A tyrosine near the N terminus of the target, a bacterial methyltransferase, is the landmark of this site. It sits in a loop leading into a short strand, with a largely hydrophobic helical surface nearby. All the structures and outcomes described here are computed, and none has been measured in the laboratory.

Target sequence: MPEISLYQAHARSGLRRLVGDDGPSPYWAFGWAGGTVLARYILDHPQVVRGRRVLDLGTGSGIVAIAAFKAGAASVTAVDIDPLAAIAAGLNTEANGVLFDIQTTDYLDGSPPDCDVMTVGDVFFDAELAVRVEAFLTHCQVAGIEVLVGDPGRKPLPLHNLDEVAGYDVPDFGQPGVVPAKVYRFRSAAS

Starting minibinder, 64 residues: MSEEKRKKLAELAEAMYEKRGGVVLEPPNYKKTYEVIKEDLGDKYEIEKIEEGNFKAILLKRKQ

Backbone model:
């Protein structure tokens, strides 16, 4: 992503030996394929966000939110329940000369937010979380929000509610080289 | 770099350190970020540069 600069931990195999590999990784510090593919799609197709109010759910590093801002979104709100992700996204927005609202609110238990487009990158990594996210996205889609999902095909991804709109080969943390990842539009069977 | 940004950068770097026992951070502004991290965290951690071709990063590890 030459257009976007991030503070990130490096995932090269040699670097693991320098720092160790104990405990859970801070997901917001790494380049994940779902966020990367969605950011690439938005920069290549700015009309999907231009002039629209965008909410980036599970923003992590802020890469998707930064892409939406650069593509001409009318407003951007980046959301992650981890306060360290909000700090990382804040540093990354400054590094890219962009500014938008960053929140630590847990939207999954609430009503659909007041936005036109919701972006969701790499949030389907845990089966229980995926069920909560899918239910929330269904409410958002029924409320008229366009929902865009980026994911490399992780096991909990609810493919039955997703229409593929693009595919790219992108880096993914912990994988050598690039992996295929896709952008989807969320569409509930109930809609 | 503002005092608030310096505090946030230090908090992020330490959070990465705590979760892994060390961290390699690739920052957007390498030279300035190294200076700030060295000044603010250098008493607590060993702070080293990694420079391999075009790859430039900051290693934080346990002080020996």
């Amino acid at each position: 992503m030459p257009e976007i600069s991030l503070y990130q931990a490096h995932a090269r195999s040699g670097l693991r030996r320098l720092v160790g590999d104990d405990g859970p990784s801070p997901y917001w510090a790494f380049g994940w394929a779902g966020g990367t593919v969605l950011a690439r799609y938005i920069l290549d197709h700015p009309q999907v966000v231009r002039g629209r109010r965008v909410l980036d759910l599970g923003t992590g590093s802020g890469i998707v939110a930064i892409a939406a801002f650069k593509a001409g979104a009318a407003s951007v709100t980046a959301v992650d329940i981890d306060p360290l992700a909000a700090i990382a996204a804040g540093l990354n927005t400054e590094a890219n000369g962009v500014l938008f609202d960053i929140q630590t609110t847990d939207y999954l238990d609430g009503s659909p937010p007041d936005c036109d487009v919701m972006t969701v990158g790499d949030v389907f990594f845990d089966a229980e979380l995926a069920v909560r996210v899918e239910a929330f996205l269904t409410h958002c889609q029924v409320a008229g929000i366009e929902v865009l999902v980026g994911d490399p095909g992780r096991k909990p991804l609810p493919l039955h509610n997703l229409d593929e709109v693009a595919g790219y080969d992108v880096p993914d943390f912990g994988q050598p080289g690039v992996v295929p990842a896709k952008v989807y539009r969320f569409r509930s069977a109930a809609s | 770099m503002s005092e608030e940004k310096r505090k946030k950068l230090a908090e992020l770097a330490e959070a990465m350190y705590e979760k892994r026992g060390g961290v390699v951070l690739e920052p957007p502004n390498y030279k300035k970020t190294y200076e700030v991290i060295k000044e603010d965290l250098g008493d607590k951690y060993e702070i080293e540069k990694i420079e391999e071709g075009n790859f430039k990063a900051i290693l934080l590890k346990r002080k020996q």

The binder lays its first helix against the target helix that carries Leu84, Ile87, Leu91 and Glu94, and pairs its first strand with the target strand just after that tyrosine, Tyr7. Each mutant is compared with the parent sequence, meaning the best design up to that point.

## Glu26→Gly

Glu26, in the binder's first strand, makes a backbone hydrogen bond with target Gln8. In the prediction, Glu26→Gly seems to diminish affinity, and the mutant has no reliable bound pose. Glycine can make the same backbone bond, so the likely cost is its flexibility, which would loosen the pairing strand.

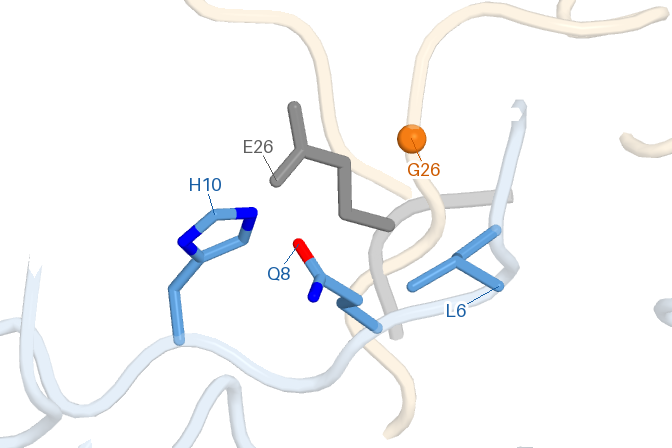
Glu26→Gly, with the old side chain in gray, the new residue in orange and target Leu6, Gln8 and His10 in blue. In every panel, a dashed line is a polar contact in that particular model; only those that persist from model to model count as bonds in the text.

## Leu9→His

Leu9, on the binder's first helix, rests against target Tyr7. With Leu9→His, the binder is expected to bind the target less well. The complex is too uncertain to read contacts from, but a flat, polar ring is probably a poor substitute for leucine's branched hydrocarbon.

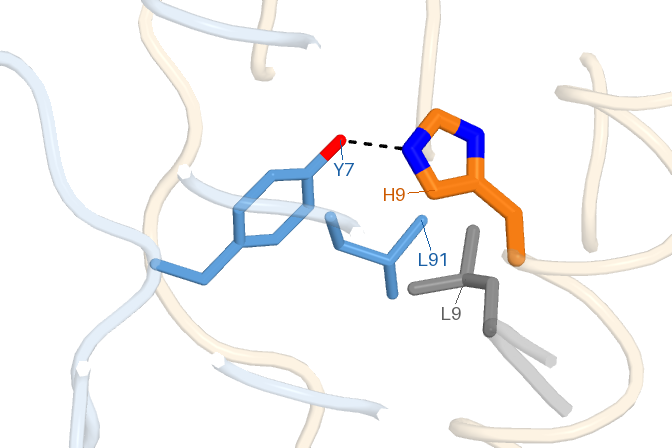
Leu9→His beside target Tyr7 and Leu91.

## Leu25→Tyr

Binder Leu25 meets target Tyr7 from the first strand. What Leu25→Tyr does to predicted binding is weaken it. No dependable pose emerges, and I suspect that a longer side chain with a polar tip is hard to accommodate beside the paired strands.

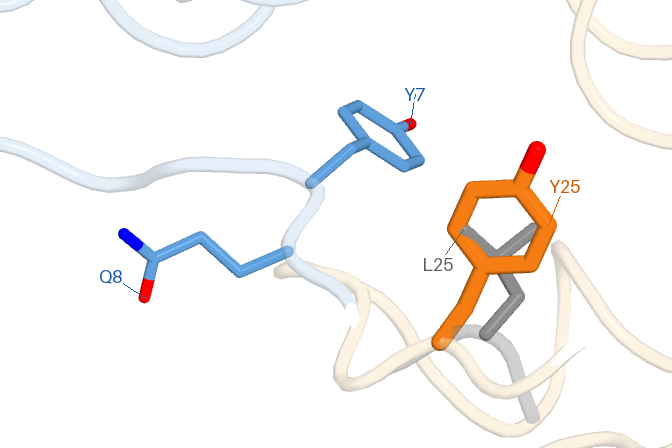
Leu25→Tyr with target Tyr7 and Gln8.

## Arg20→Tyr

Arg20, at the end of the binder's first helix, forms a salt bridge with target Asp21 and a hydrogen bond to target Ser25. Applied to this binder, Arg20→Tyr is predicted to benefit binding, and the mutant becomes the parent sequence.

The tyrosine gives up those polar links to lie against target Ala11, and the pose shifts. Binder Lys5 loses its salt bridge to target Glu94 but reaches Tyr7 and Leu91, binder Lys8 moves from target Ile87 to Gly90, and binder Leu12 leaves target Leu91. The gain may come from the new hydrophobic contact, the reseated helix, or both.

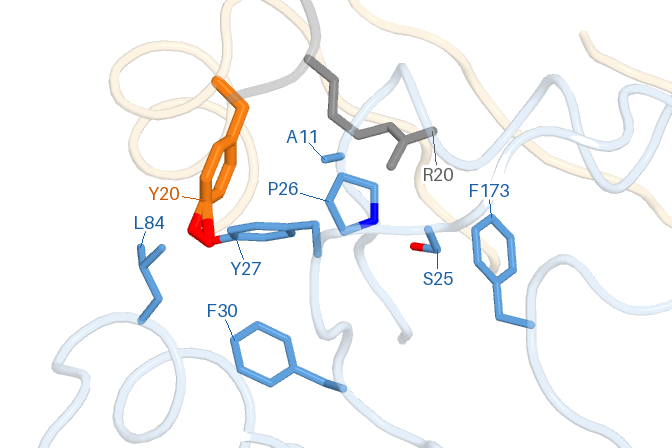
Arg20→Tyr among target residues including Ala11, Ser25, Leu84 and Phe173.

## Leu25→Arg

In the shifted pose, binder Leu25 lies against target Ala9. If Leu25→Arg is introduced, binding is expected to weaken sharply. The mutant cannot be placed on the target with confidence. As with tyrosine, extra length and polarity are the likely trouble, here compounded by a charge that would be costly to bury.

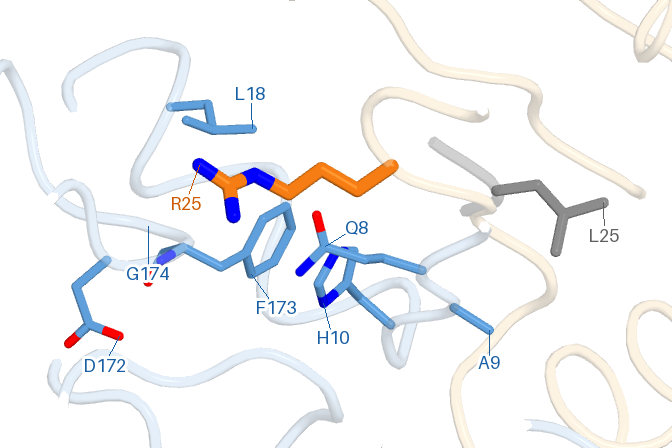
Leu25→Arg laid onto the parent's pose, near target residues including Gln8, Ala9, His10 and Phe173.

## Pro28→Lys

Pro28, in the loop after the binder's first strand, nestles against target Ser5, Leu6 and Tyr7. In predicted binding, the Pro28→Lys mutant is severely impaired, and its pose is uncertain. Proline probably holds the loop in shape while offering a compact surface, and a flexible lysine would do neither.

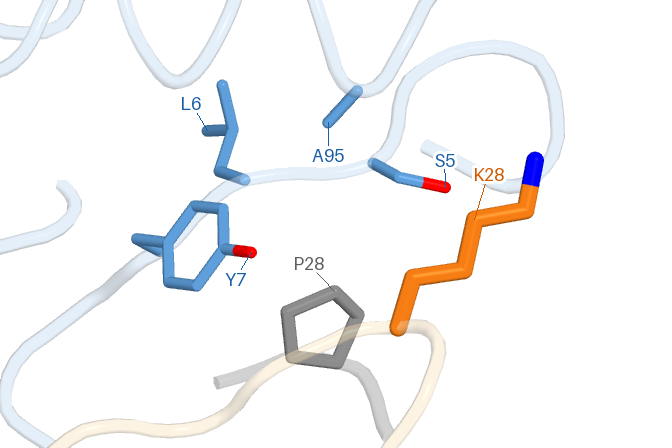
Pro28→Lys with target Ser5, Leu6, Tyr7 and Ala95.

## Leu9→Phe

Binder Leu9 now touches both Tyr7 and Leu91 of the target. Leu9→Phe seems to diminish the computed affinity greatly, leaving no trustworthy pose. Phenylalanine is amply hydrophobic, so this result and the histidine one together suggest that shape matters here and that a rigid ring fits poorly.

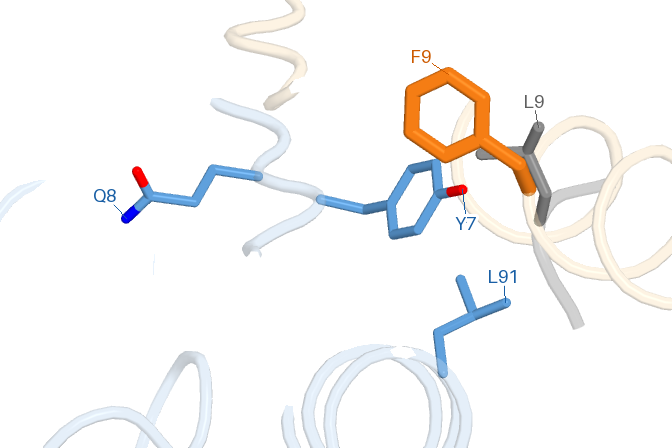
Leu9→Phe beside target Tyr7, Gln8 and Leu91.

## Pro28→Tyr

This swap puts an aromatic ring where the binder's proline meets target Ser5, Leu6 and Tyr7. If Pro28→Tyr is made, the binder is predicted to bind the target worse.

The tyrosine keeps contact with target Ser5 and Tyr7, reaches Ala95 and makes a backbone hydrogen bond with Leu6. Elsewhere, binder Lys5 and Lys8 lose target Leu91 and Gly90 respectively, and binder Lys61 moves away from the like charge of target Arg12. Locally this looks attractive, but losing proline's rigidity and some helix packing may outweigh the gains.

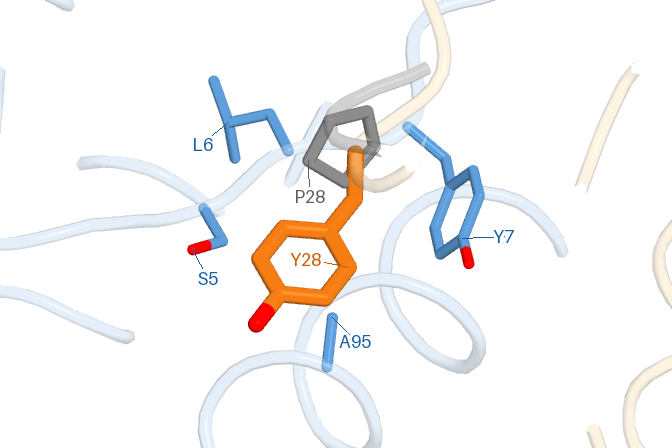
Pro28→Tyr with target Ser5, Leu6, Tyr7 and Ala95.

## Asn54→Asp

Asn54 lies in the loop between the binder's second and third strands and makes no lasting contact with the target. What Asn54→Asp does to modelled binding is strengthen it greatly, so the swap joins Tyr20 in the parent sequence.

The aspartate has no persistent partner on the target either. Binder Lys19 gains contact with target Leu84 while binder Lys5 loses target Leu91, which hardly explains so large an effect. Aspartate might stabilize the turn or improve the overall charge balance, but that is conjecture.

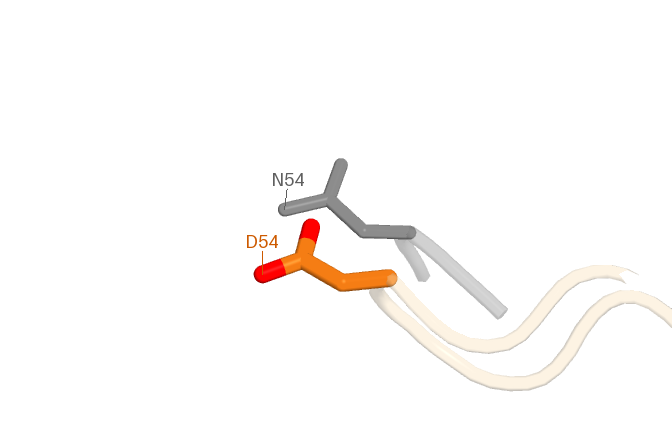
Asn54→Asp, with no target residue close enough to be drawn.

## Leu59→Trp

Leu59, on the binder's third strand, leans on target Arg12. Leu59→Trp is predicted to be highly detrimental to binding. Tryptophan still touches that arginine, and binder Lys61 is no longer close to its like charge, so the contacts do not account for the drop. The bulky ring may strain the packing of the binder's own sheet.

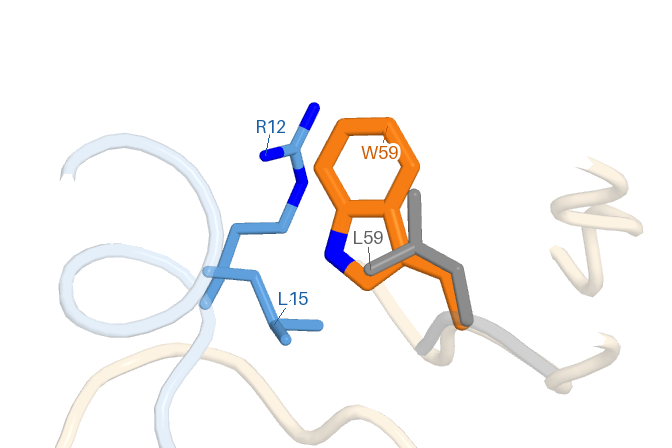
Leu59→Trp beside target Arg12 and Leu15.

## Phe55→Leu

Phe55, also on the binder's third strand, sits against target Leu18 and Phe173. If Phe55→Leu is introduced, binding is expected to become much weaker. No convincing pose remains. Leucine keeps the hydrophobic character, so this patch presumably needs the reach and broad face of the aromatic ring.

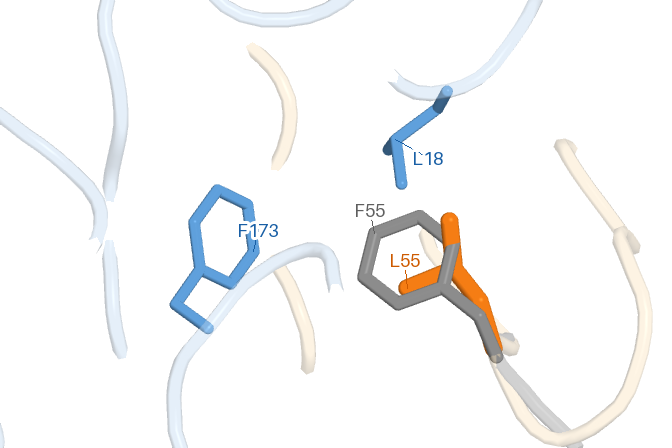
Phe55→Leu laid onto the parent's pose, with target Leu18 and Phe173.

## Ala57→Gly

Ala57 belongs to the same binder strand and has no regular contact with the target. In predicted binding, the Ala57→Gly mutant is essentially unchanged, and the parent sequence keeps alanine. Glycine likewise stays out of the interface, although binder Met1 now touches target Tyr7 and binder Met16 touches target Ala11. The methyl group may matter little, or these contacts may offset its loss.

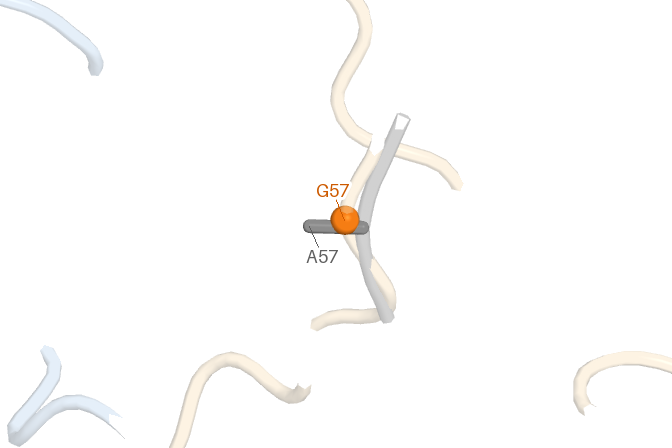
Ala57→Gly, with no target residue near enough to show.

## Leu9→Tyr

This mutant places tyrosine where binder Leu9 contacts target Tyr7 and Leu91. Leu9→Tyr seems to cut the predicted affinity steeply, and the bound arrangement becomes unreliable. Histidine, phenylalanine and tyrosine differ widely in polarity yet all fare worse, which points to a space better shaped for a branched aliphatic side chain.

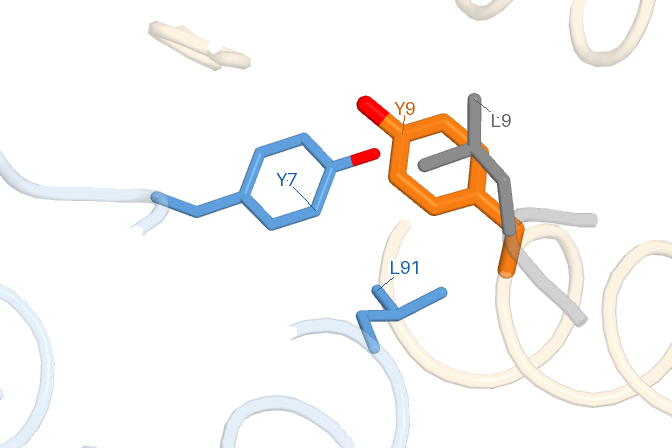
Leu9→Tyr beside target Tyr7 and Leu91.

## Lys5→Glu

Lys5, early in the binder's first helix, lies along target Tyr7 and Glu94, without the salt bridge it had at the start. With Lys5→Glu, the binder is expected to bind the target better, and the swap enters the parent sequence.

Glutamate retains both contacts, adds target Ala95 and forms a hydrogen bond to Tyr7. That bond and the extra packing plausibly repay the cost of placing an acid near target Glu94.

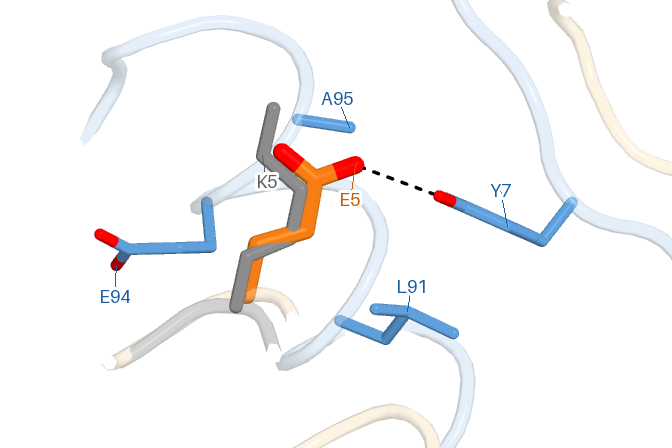
Lys5→Glu with target Tyr7, Leu91, Glu94 and Ala95.

## Pro28→Lys alongside Glu5 and Asp54

In the updated parent sequence, binder Pro28 still rests on target Ser5, Leu6 and Tyr7. What Pro28→Lys does to computed binding here is weaken it drastically. This time there is a pose to inspect, and the lysine touches only target Ser5. Losing Leu6 and Tyr7 supports the idea that proline's compact ring seats this loop on the target.

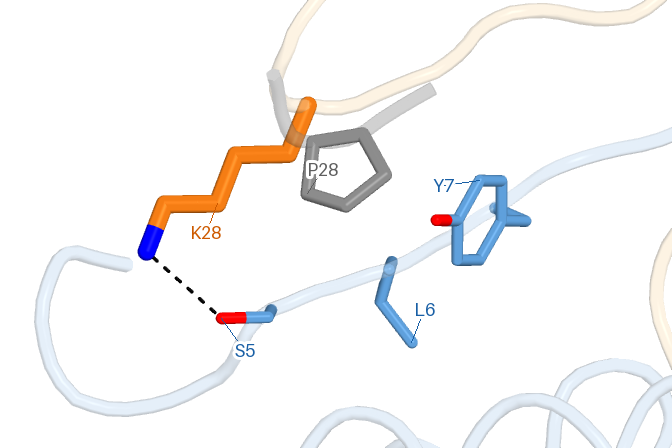
Pro28→Lys beside target Ser5, Leu6 and Tyr7.

## The best design and what the target favors

The top-ranked design carries Lys5→Glu, Arg20→Tyr and Asn54→Asp. It is predicted to bind far better than the start, and its interface is modelled with confidence.

Final sequence: MSEEERKKLAELAEAMYEKYGGVVLEPPNYKKTYEVIKEDLGDKYEIEKIEEGDFKAILLKRKQ

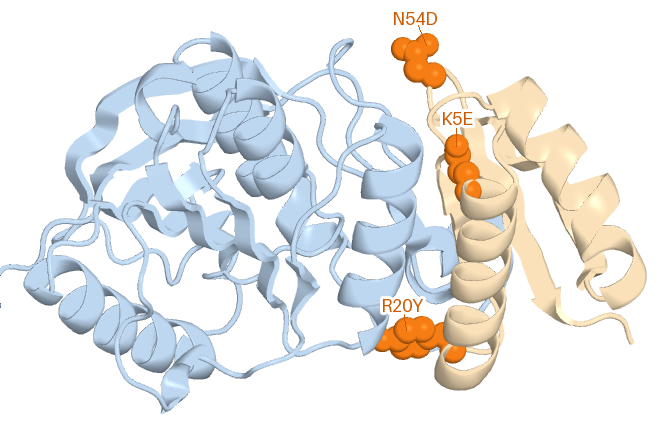
The whole final complex, with the target in pale blue, the binder in pale orange and the side chains that differ from the start as orange spheres.

The predictions favor a binder that surrounds target Tyr7 with closely fitting side chains: leucines at binder positions 9 and 25, proline at 28 and a hydrogen-bonding glutamate at 5. Next to this cluster, binder Val24 and Glu26 pair through their backbones with target His10 and Gln8, an arrangement that appears to need a firm strand.

Farther out, they favor aromatic residues, with binder Tyr20 against target Ala11 and Leu84, and binder Phe55 against target Leu15 and Phe173 in the final pose. Leucine suits binder position 59 beside target Arg12, and aspartate is preferred to asparagine at 54 for reasons the contacts leave open.

The binder swaps they disfavor are aromatic rings at 9, longer polar or charged side chains at 25, glycine at 26, lysine or tyrosine at 28, the smaller leucine at 55 and the bulkier tryptophan at 59.